Substitutions in an antibody Fv modelled against a YerC/YecD protein

The target was a TrpR-like protein, YerC/YecD, from Eubacteriales, possibly a single domain of it. The site comprised helical residues and adjoining loops, mainly toward its C-terminus. All structures and binding effects described here were computed, not measured.

Target sequence: MTKQPDERKALLFSAVLSLKTPEECENFFCDLCTKTELREMTKRLWAAKLILEGKKYSEIVEETGLSTATITRVNGSLRDGSEGYMTVLSRILKNTEEGK

Starting Fv: VH: QVQLQQPGAELVKPGASVKLSCKASGYVSNVDQFHWVKQRPGRGLEWIGRIWGFNGKAAYNEKFKSKATLQVDKPSSTAYMQLSSLTSEDSAVYYCARVVSLRGSLVMYWGQGTTLTVSS VL: QAVVTQESALTTSPGETVTLTCRSSTGAITTGNLVNWVQEKPDHLFTGLIGGISIRVPGVPARFSGSLIGDKAALTITGGQTEDEAIYFCALLLTKSTVFGGGTKLTVL

Modelled complex:
């Protein structure tokens, strides 16, 4: 065993996994992030949602204000990344059939 | 209502390949997963793998990586599993199951299964 | 390499309450785990009953409920009926795999 895990990364992941309520999430991320950092993260996740819903890039730009370069990176992660977006979003996004 | 249609039976010879189908009726979300499961008497249920409908990326049980290949055809809402180099050990019922989001979690809808017989 | 363990068989009577359990070898099952309960009836009829820990699949009778009991997932059938005689599997849904238990044969006499 020649490589140690990143202890700072491990602490961050443990902190995220400990959150129990939307209020706890808001408080933690508001302390951890600048307002701009948090806004950009929410926009990228929202863009992932819109891509999975089949929206055009022009619609995603209009809704999020993200550059097309950023949207392309999000789409790349959805199609050939670490499956982080797919794993989380498959659990929490409502099926369109559920909404009827 | 989510429904999955599989052929009831397939008869094939040893050494051949077969492609089993699983057609979803109704709406299929881009975040849905198609799972494949093998059942033999006395052997319980064996998970073979799953594939995302959105991007066609699959994950496999290591035991089946050289046996099974998963595919999805998005326009037809049909998942496929190809089984290669068939032997009598591959004779089983093969189920597809669709894993979908429901109220913040994942639930399963099952096909009726395809009985595969590998016989001379 | 997770192993999921279930009772091999249980017997109940119509109208009685029975609880099936599901244990993971990798540790306690918690609300952070994705556990599904699946019913197999004769002629290979598989029906999803519960997802997550406690979310009932639409169309599944209300007598089926899911919960946590200690470090195990549980399926409870409240007021069981003769048509509930079946094999019940629990499935632990992981990120890149799914592990099935061996199944519990429920007999309703």
């Amino acid at each position: 065993m020649t490589k140690q895990p990143d202890e700072r990364k491990a602490l961050l992941f443990s902190a995220v996994l400990s959150l129990k309520t939307p209020e706890e999430c808001e408080n933690f991320f508001c302390d951890l992030c600048t307002k701009t950092e948090l806004r950009e993260m929410t926009k990228r996740l929202w863009a992932a949602k819109l891509i999975l819903e089949g929206k055009k890039y022009s619609e995603i730009v209009e809704e999020t204000g993200l550059s097309t370069a950023t949207i392309t990176r999000v789409n790349g992660s959805l199609r050939d990344g670490s499956e982080g977006y797919m794993t989380v979003l498959s659990r929490i996004l409502k099926n369109t059939e559920e909404g009827k | 209502q989510v429904q999955l249609q599989q052929p009831g039976a397939e008869l094939v010879k040893p050494g051949a390949s077969v492609k089993l189908s699983c057609k979803a009726s109704g709406y299929v979300s881009n975040v849905d997963q198609f799972h494949w499961v093998k059942q033999r008497p006395g052997r319980g249920l064996e998970w073979i793998g799953r594939i995302w409908g959105f991007n066609g990326k699959a994950a496999y049980n290591e035991k089946f990586k050289s046996k099974a290949t998963l595919q999805v055809d998005k326009p037809s809402s049909t998942a496929y599993m190809q089984l290669s180099s068939l032997t009598s050990e591959d004779s089983a019922v093969y189920y597809c199951a669709r894993v979908v989001s429901l109220r913040g979690s994942l639930v399963m809808y099952w096909g009726q299964g395809t009985t595969l017989t590998v016989s001379s | 390499q997770a192993v999921v363990t279930q009772e091999s068989a249980l017997t109940t009577s119509p109208g009685e309450t029975v609880t099936l359990t599901c244990r993971s070898s990798t540790g306690a099952i918690t609300t952070g785990n994705l556990v599904n309960w699946v019913q197999e009836k004769p002629d290979h009829l598989f029906t999803g009953l519960i997802g997550g820990i406690s979310i009932r699949v639409p169309g599944v009778p209300a007598r089926f409920s899911g919960s946590l009991i200690g470090d195990k997932a549980a399926l409870t059938i409240t007021g069981g009926q003769t048509e509930d005689e079946a094999i019940y599997f629990c499935a632990l849904l992981l990120t890149k795999s799914t592990v099935f238990g061996g199944g519990t044969k429920l007999t309703v006499l």

Numbering is sequential along each chain. Binder residues are marked VH or VL; other residues belong to the target. Each mutant was made from, and compared with, the incumbent, the best design up to that point.

Together, VH R50L and VH L102Q lowered predicted affinity sharply. VH R50 in CDR-H2 had formed a salt bridge with E83, and VH L102 in CDR-H3 had packed against E98. The mutant could not be placed reliably. Leucine cannot pair with a carboxylate, a plausible cost, although the substitutions were not separated.

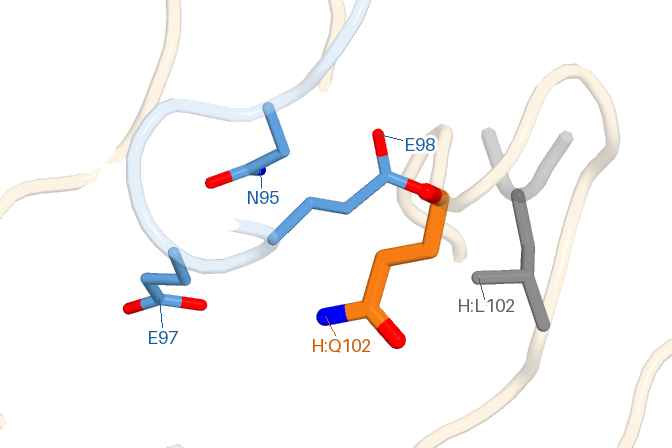
VH L102Q near target N95, E97 and E98, with the old side chain gray, the new one orange and target residues blue. Here and below, any dashes link polar atoms that lie close in one sampled model; the description keeps to bonds found in a majority of the models.

Relative to the incumbent, VH N30D with VH R103G was predicted to bind worse, and its pose was uncertain. VH N30 in CDR-H1 had packed on L52 and hydrogen-bonded to its backbone, whereas VH R103 in CDR-H3 only grazed E98. Aspartate lacks asparagine's amide donor, which may have mattered.

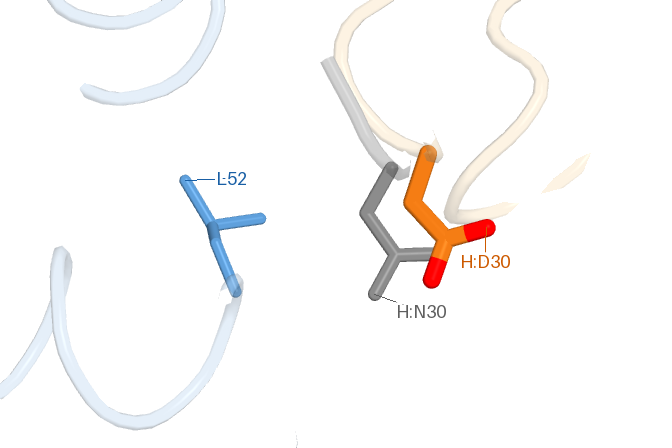
VH N30D beside target L52.

For the VH N30R and VH S101T mutant, predicted affinity declined steeply. No dependable pose emerged. Besides the asparagine at L52, this pair replaced a CDR-H3 serine that hydrogen-bonded to the backbone of R91 and L93. Long arginine or branched threonine may have fitted poorly against the target's main chain.

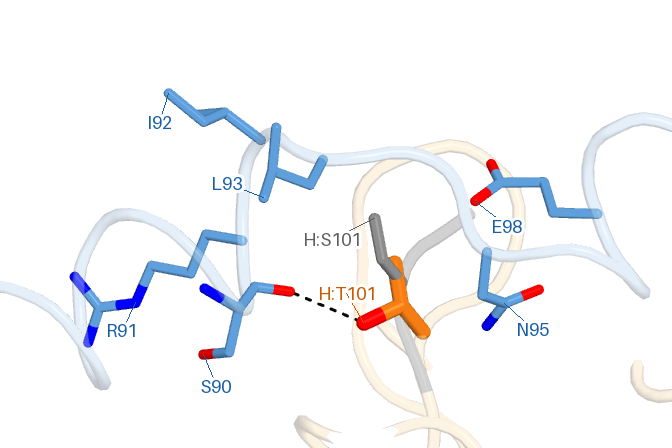
VH S101T with target S90, R91, I92 and L93.

Modelled affinity following VH Y27F and VH R50K was far lower, with no trustworthy pose. VH Y27 in CDR-H1 had rested on T96, and phenylalanine removed only its hydroxyl. Lysine preserved the charge facing E83, but may have lacked the reach and hydrogen-bonding geometry of arginine.

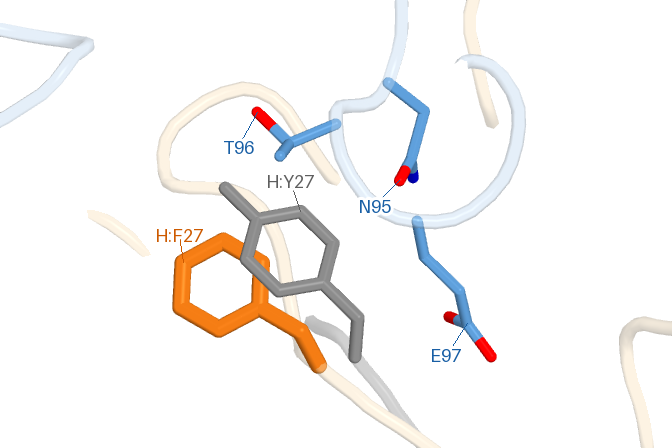
VH Y27F near target N95, T96 and E97.

The CDR-H2 pair VH F54Y and VH N55D greatly reduced predicted affinity and left the pose unresolved. VH F54 had nestled among L52, L78, R79 and M86, while VH N55 hydrogen-bonded to the L78 backbone and packed on R79. A hydroxyl in this largely nonpolar patch, or a carboxylate near that backbone, could have been unfavorable.

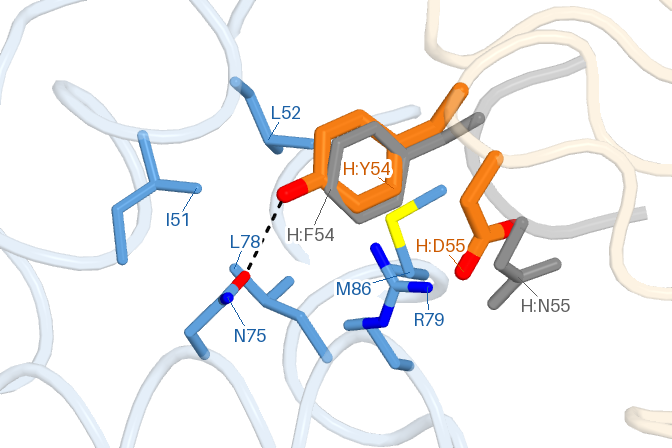
VH F54Y and VH N55D with target L52, L78, R79 and M86.

Against the incumbent, VH R50K with VL T95Q was expected to bind far worse. The model again found no convincing placement. VL T95 in CDR-L3 had only brushed T87 and R91, so suspicion fell on the altered salt bridge to E83, a change shared by both lysine mutants.

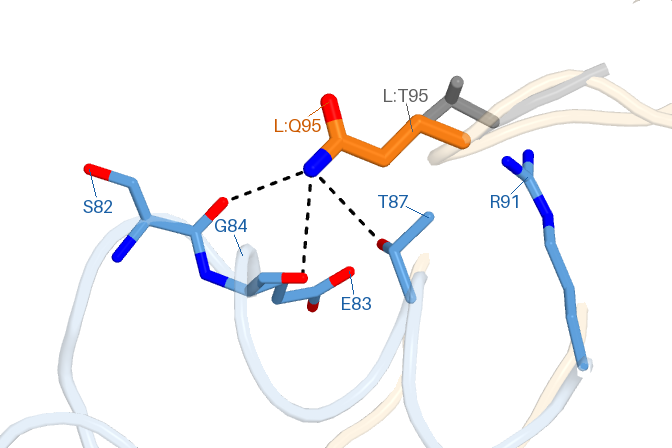
VL T95Q near target E83, T87 and R91.

For VH R50P with VH V100L, computed affinity fell heavily, and no reliable pose was obtained. VH V100 in CDR-H3 had made only marginal contact with N95. Proline removed the charge facing E83 and may also have strained the backbone. Every replacement of VH R50 thus accompanied a large predicted loss, although none was tested alone.

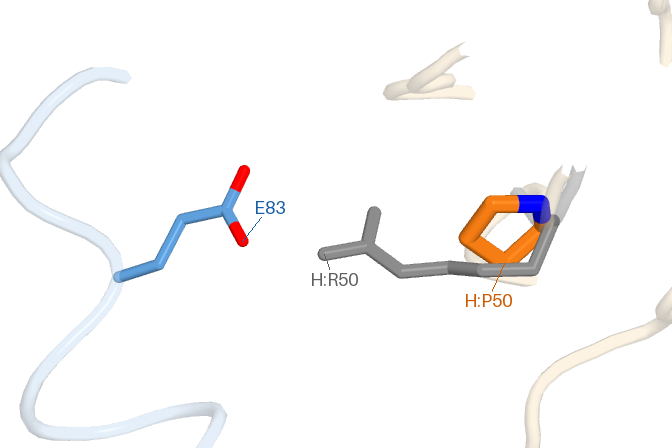
VH R50P and target E83, with the mutant laid onto the earlier design's pose.

Predicted affinity after VH G104R and VH L106R, both in CDR-H3, was about unchanged, and the incumbent stayed. VH R104 grazed R91 and I92, where glycine had grazed R91. VH R106 packed on S90, whereas leucine had packed on R91. VH S101 exchanged its backbone partners R91 and L93 for S90, and VL L34 lost its packing on R91. The loop apparently accommodated the arginines by rearranging its contacts.

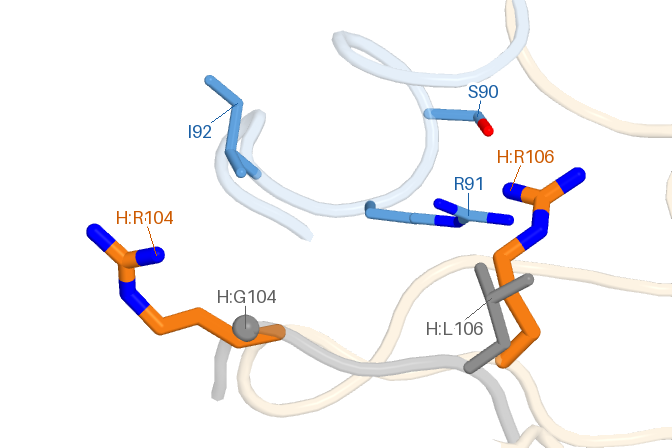
VH G104R and VH L106R with target S90, R91 and I92.

On its own, VH S101G raised predicted affinity, and this mutant became the incumbent. The serine's hydrogen bonds to R91 and L93 disappeared, leaving glycine in light contact with S90 and R91, but VH G104 gained a backbone-to-backbone hydrogen bond with R91. Removing the side chain probably let CDR-H3 settle differently against the helix.

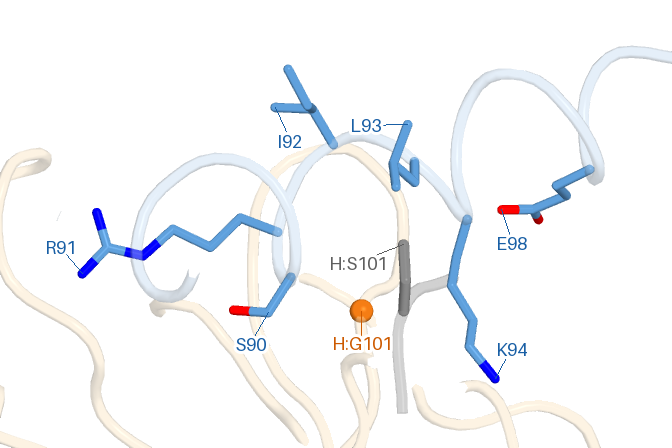
VH S101G with target S90, R91, I92 and L93.

Compared with that incumbent, VH N55S with VH G104N was predicted to bind better, and both were carried forward. VH S55 still packed on R79 but lost the hydrogen bond to L78, and VH N104 kept the backbone bond to R91. VH K57 in CDR-H2, already paired with D80, gained a salt bridge and packing with E83 and a hydrogen bond to the G81 backbone. The smaller serine may have let the lysine engage this acidic loop, although neither substitution was isolated.

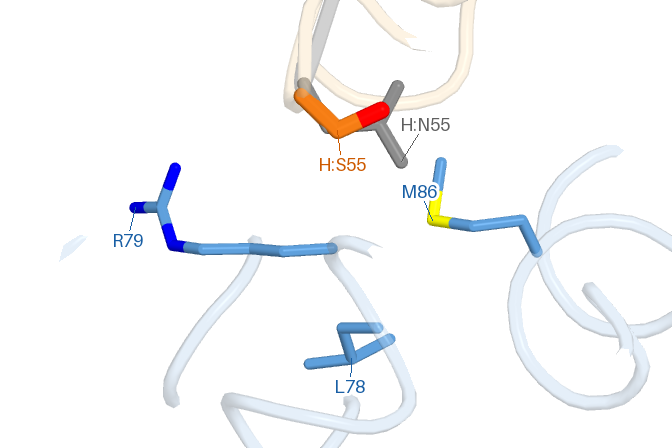
VH N55S with target L78, R79 and M86.

For VH V99A with VL V57T, predicted affinity held roughly steady, and neither was adopted. These positions, in CDR-H3 and CDR-L2 respectively, had no persistent target contact before or after, consistent with their tolerating modest changes.

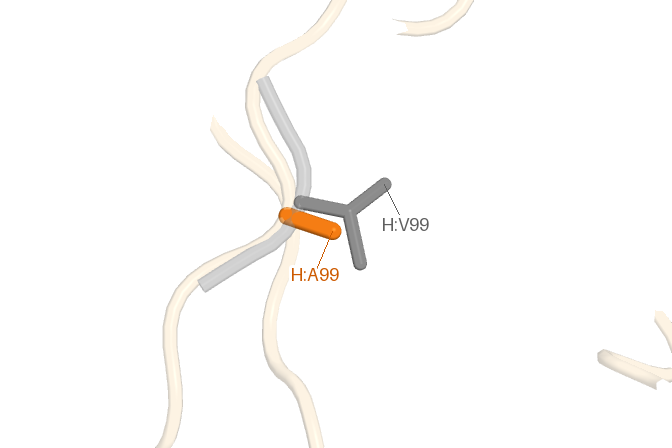
VH V99A, with no target residue close enough to be drawn.

Computed affinity following VH W52Q and VH N104Q was much lower, and the Fv adopted a different pose. VH W52 in CDR-H2 had hydrogen-bonded to E83 and packed across M86, T87 and S90; glutamine instead bonded to and packed on D80. VH Q104 lay against L52, without the former backbone bond to R91. Loss of the broad indole ring plausibly released the original orientation.

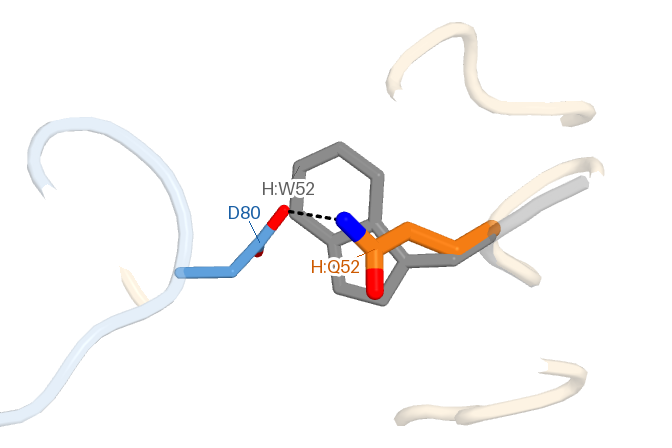
VH W52Q and target D80, with the old binder laid onto the new pose.

Introducing VH S29E and VH S105D cut predicted affinity severely, and the complex could not be modelled with confidence. VH S29 in CDR-H1 had no lasting contact, and VH S105 in CDR-H3 only skimmed R91, so lost contacts did not explain the result. Repulsion from the acidic E97 and E98 was one possibility.

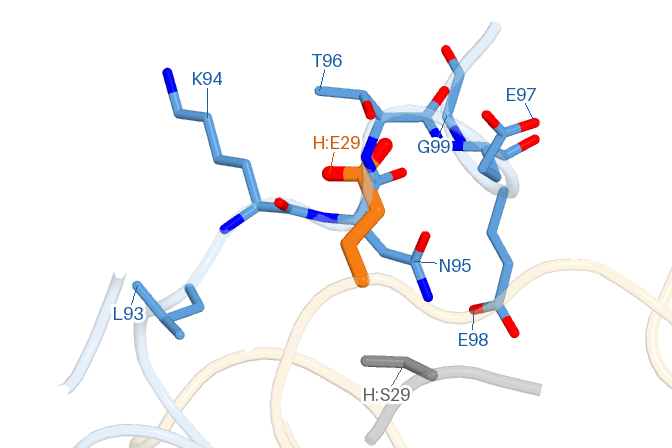
VH S29E near target N95, T96, E97 and E98, with the mutant laid onto the earlier design's pose.

Relative to the incumbent, VL I53T was expected to bind about equally, and it was not retained. Neither isoleucine nor the more polar threonine engaged the target steadily from this CDR-L2 position.

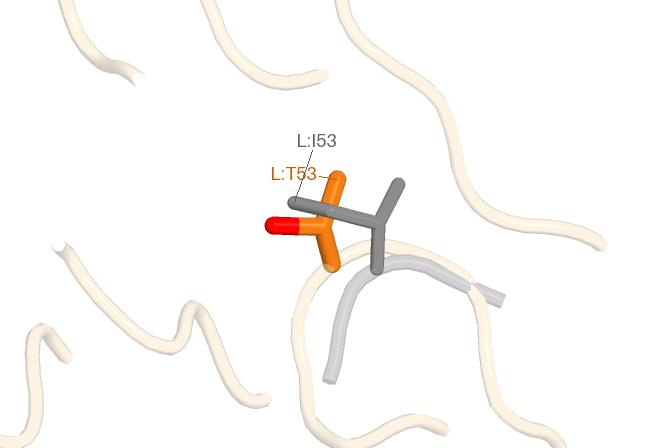
VL I53T, with no target residue close enough to be drawn.

For VH G53Y with VH V99A, predicted affinity improved, making this the incumbent. Neither position contacted the target steadily before or after, but VH K74 no longer lay close to the like-charged R79. Tyrosine in CDR-H2 may have relieved that repulsion indirectly. The earlier neutral mutant containing VH V99A pointed toward the tyrosine without isolating it.

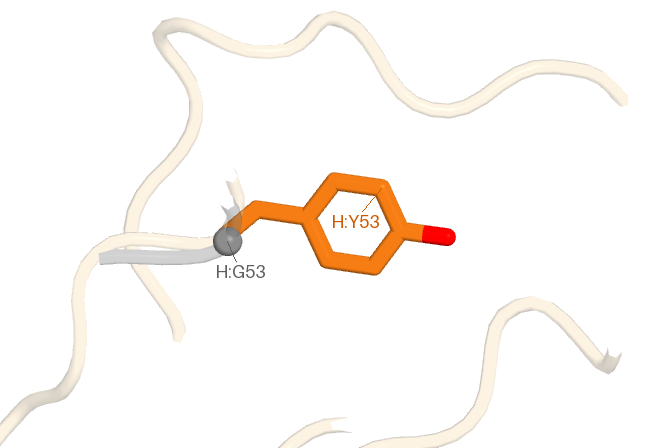
VH G53Y, with no target residue close enough to be drawn.

Modelled affinity after VH K57W and VH G101L was far lower, and no credible pose was found. VH K57 had formed salt bridges with D80 and E83 and hydrogen bonds to the D80 and G81 backbone, while the VH G101 backbone had by then bonded to N95. Tryptophan could not supply the charge, and leucine probably crowded a position suited to glycine.

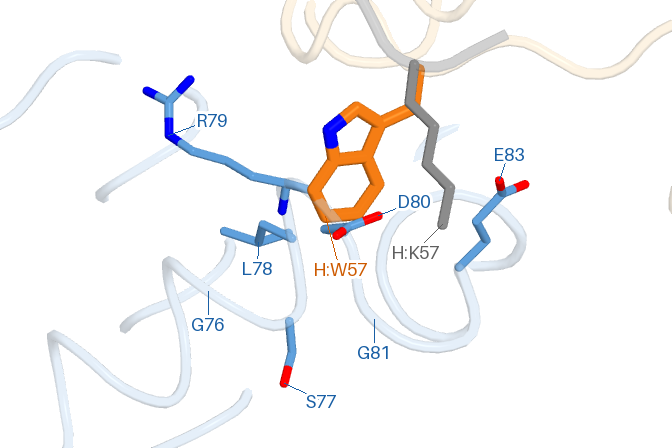
VH K57W near target D80, G81 and E83, with the mutant laid onto the earlier design's pose.

Combining VH L102Q with VL V57T left predicted affinity about the same, and the incumbent stood. Leucine and glutamine alike only grazed R91, and VL position 57 still had no steady contact. This tolerance need not have held in the starting design, where VH L102 packed on E98.

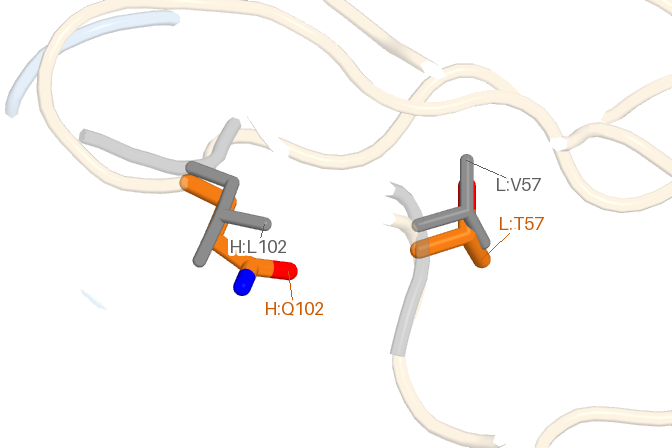
VH L102Q and VL V57T, with no target residue close enough to be drawn.

The best design overall carried VH G53Y, N55S, V99A, S101G and G104N, with VL unchanged. It was predicted to bind far better than the starting Fv, with moderate confidence in the modelled interface.

Final Fv: VH: QVQLQQPGAELVKPGASVKLSCKASGYVSNVDQFHWVKQRPGRGLEWIGRIWYFSGKAAYNEKFKSKATLQVDKPSSTAYMQLSSLTSEDSAVYYCARAVGLRNSLVMYWGQGTTLTVSS VL: QAVVTQESALTTSPGETVTLTCRSSTGAITTGNLVNWVQEKPDHLFTGLIGGISIRVPGVPARFSGSLIGDKAALTITGGQTEDEAIYFCALLLTKSTVFGGGTKLTVL

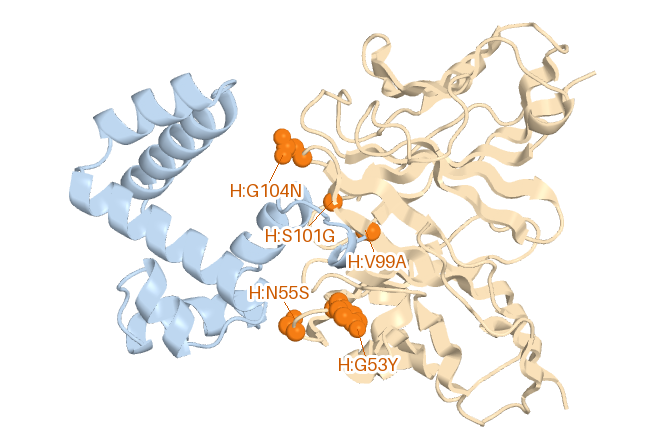
The whole final complex, with the target pale blue, the binder pale orange and side chains that differ from the start as orange spheres.

The predictions favored an interface led by CDR-H2. The target's acidic loop at D80 and E83 was best met by arginine at VH 50 and lysine at VH 57. Its helical surface suited aromatic rings: VH W52 across M86, T87 and S90, and VH F54 among I51, L52, L78, R79 and M86. A small, neutral serine suited VH 55, beside R79. In CDR-H1, VH N30 offered an amide to the L52 backbone, VH V31 packed on L52 and S90, and VH Y27 lay on E98 and G99. In CDR-H3, glycine was preferred at VH 101, the only gain traced to a single substitution, while VH L106 packed on R91.

With the caveat that the losses all came from paired substitutions, the predictions argued against replacing VH R50 (even with lysine) or VH K57, altering the rings at VH 52 and 54, enlarging VH 101, or introducing acidic side chains at VH 29, 30, 55 and 105.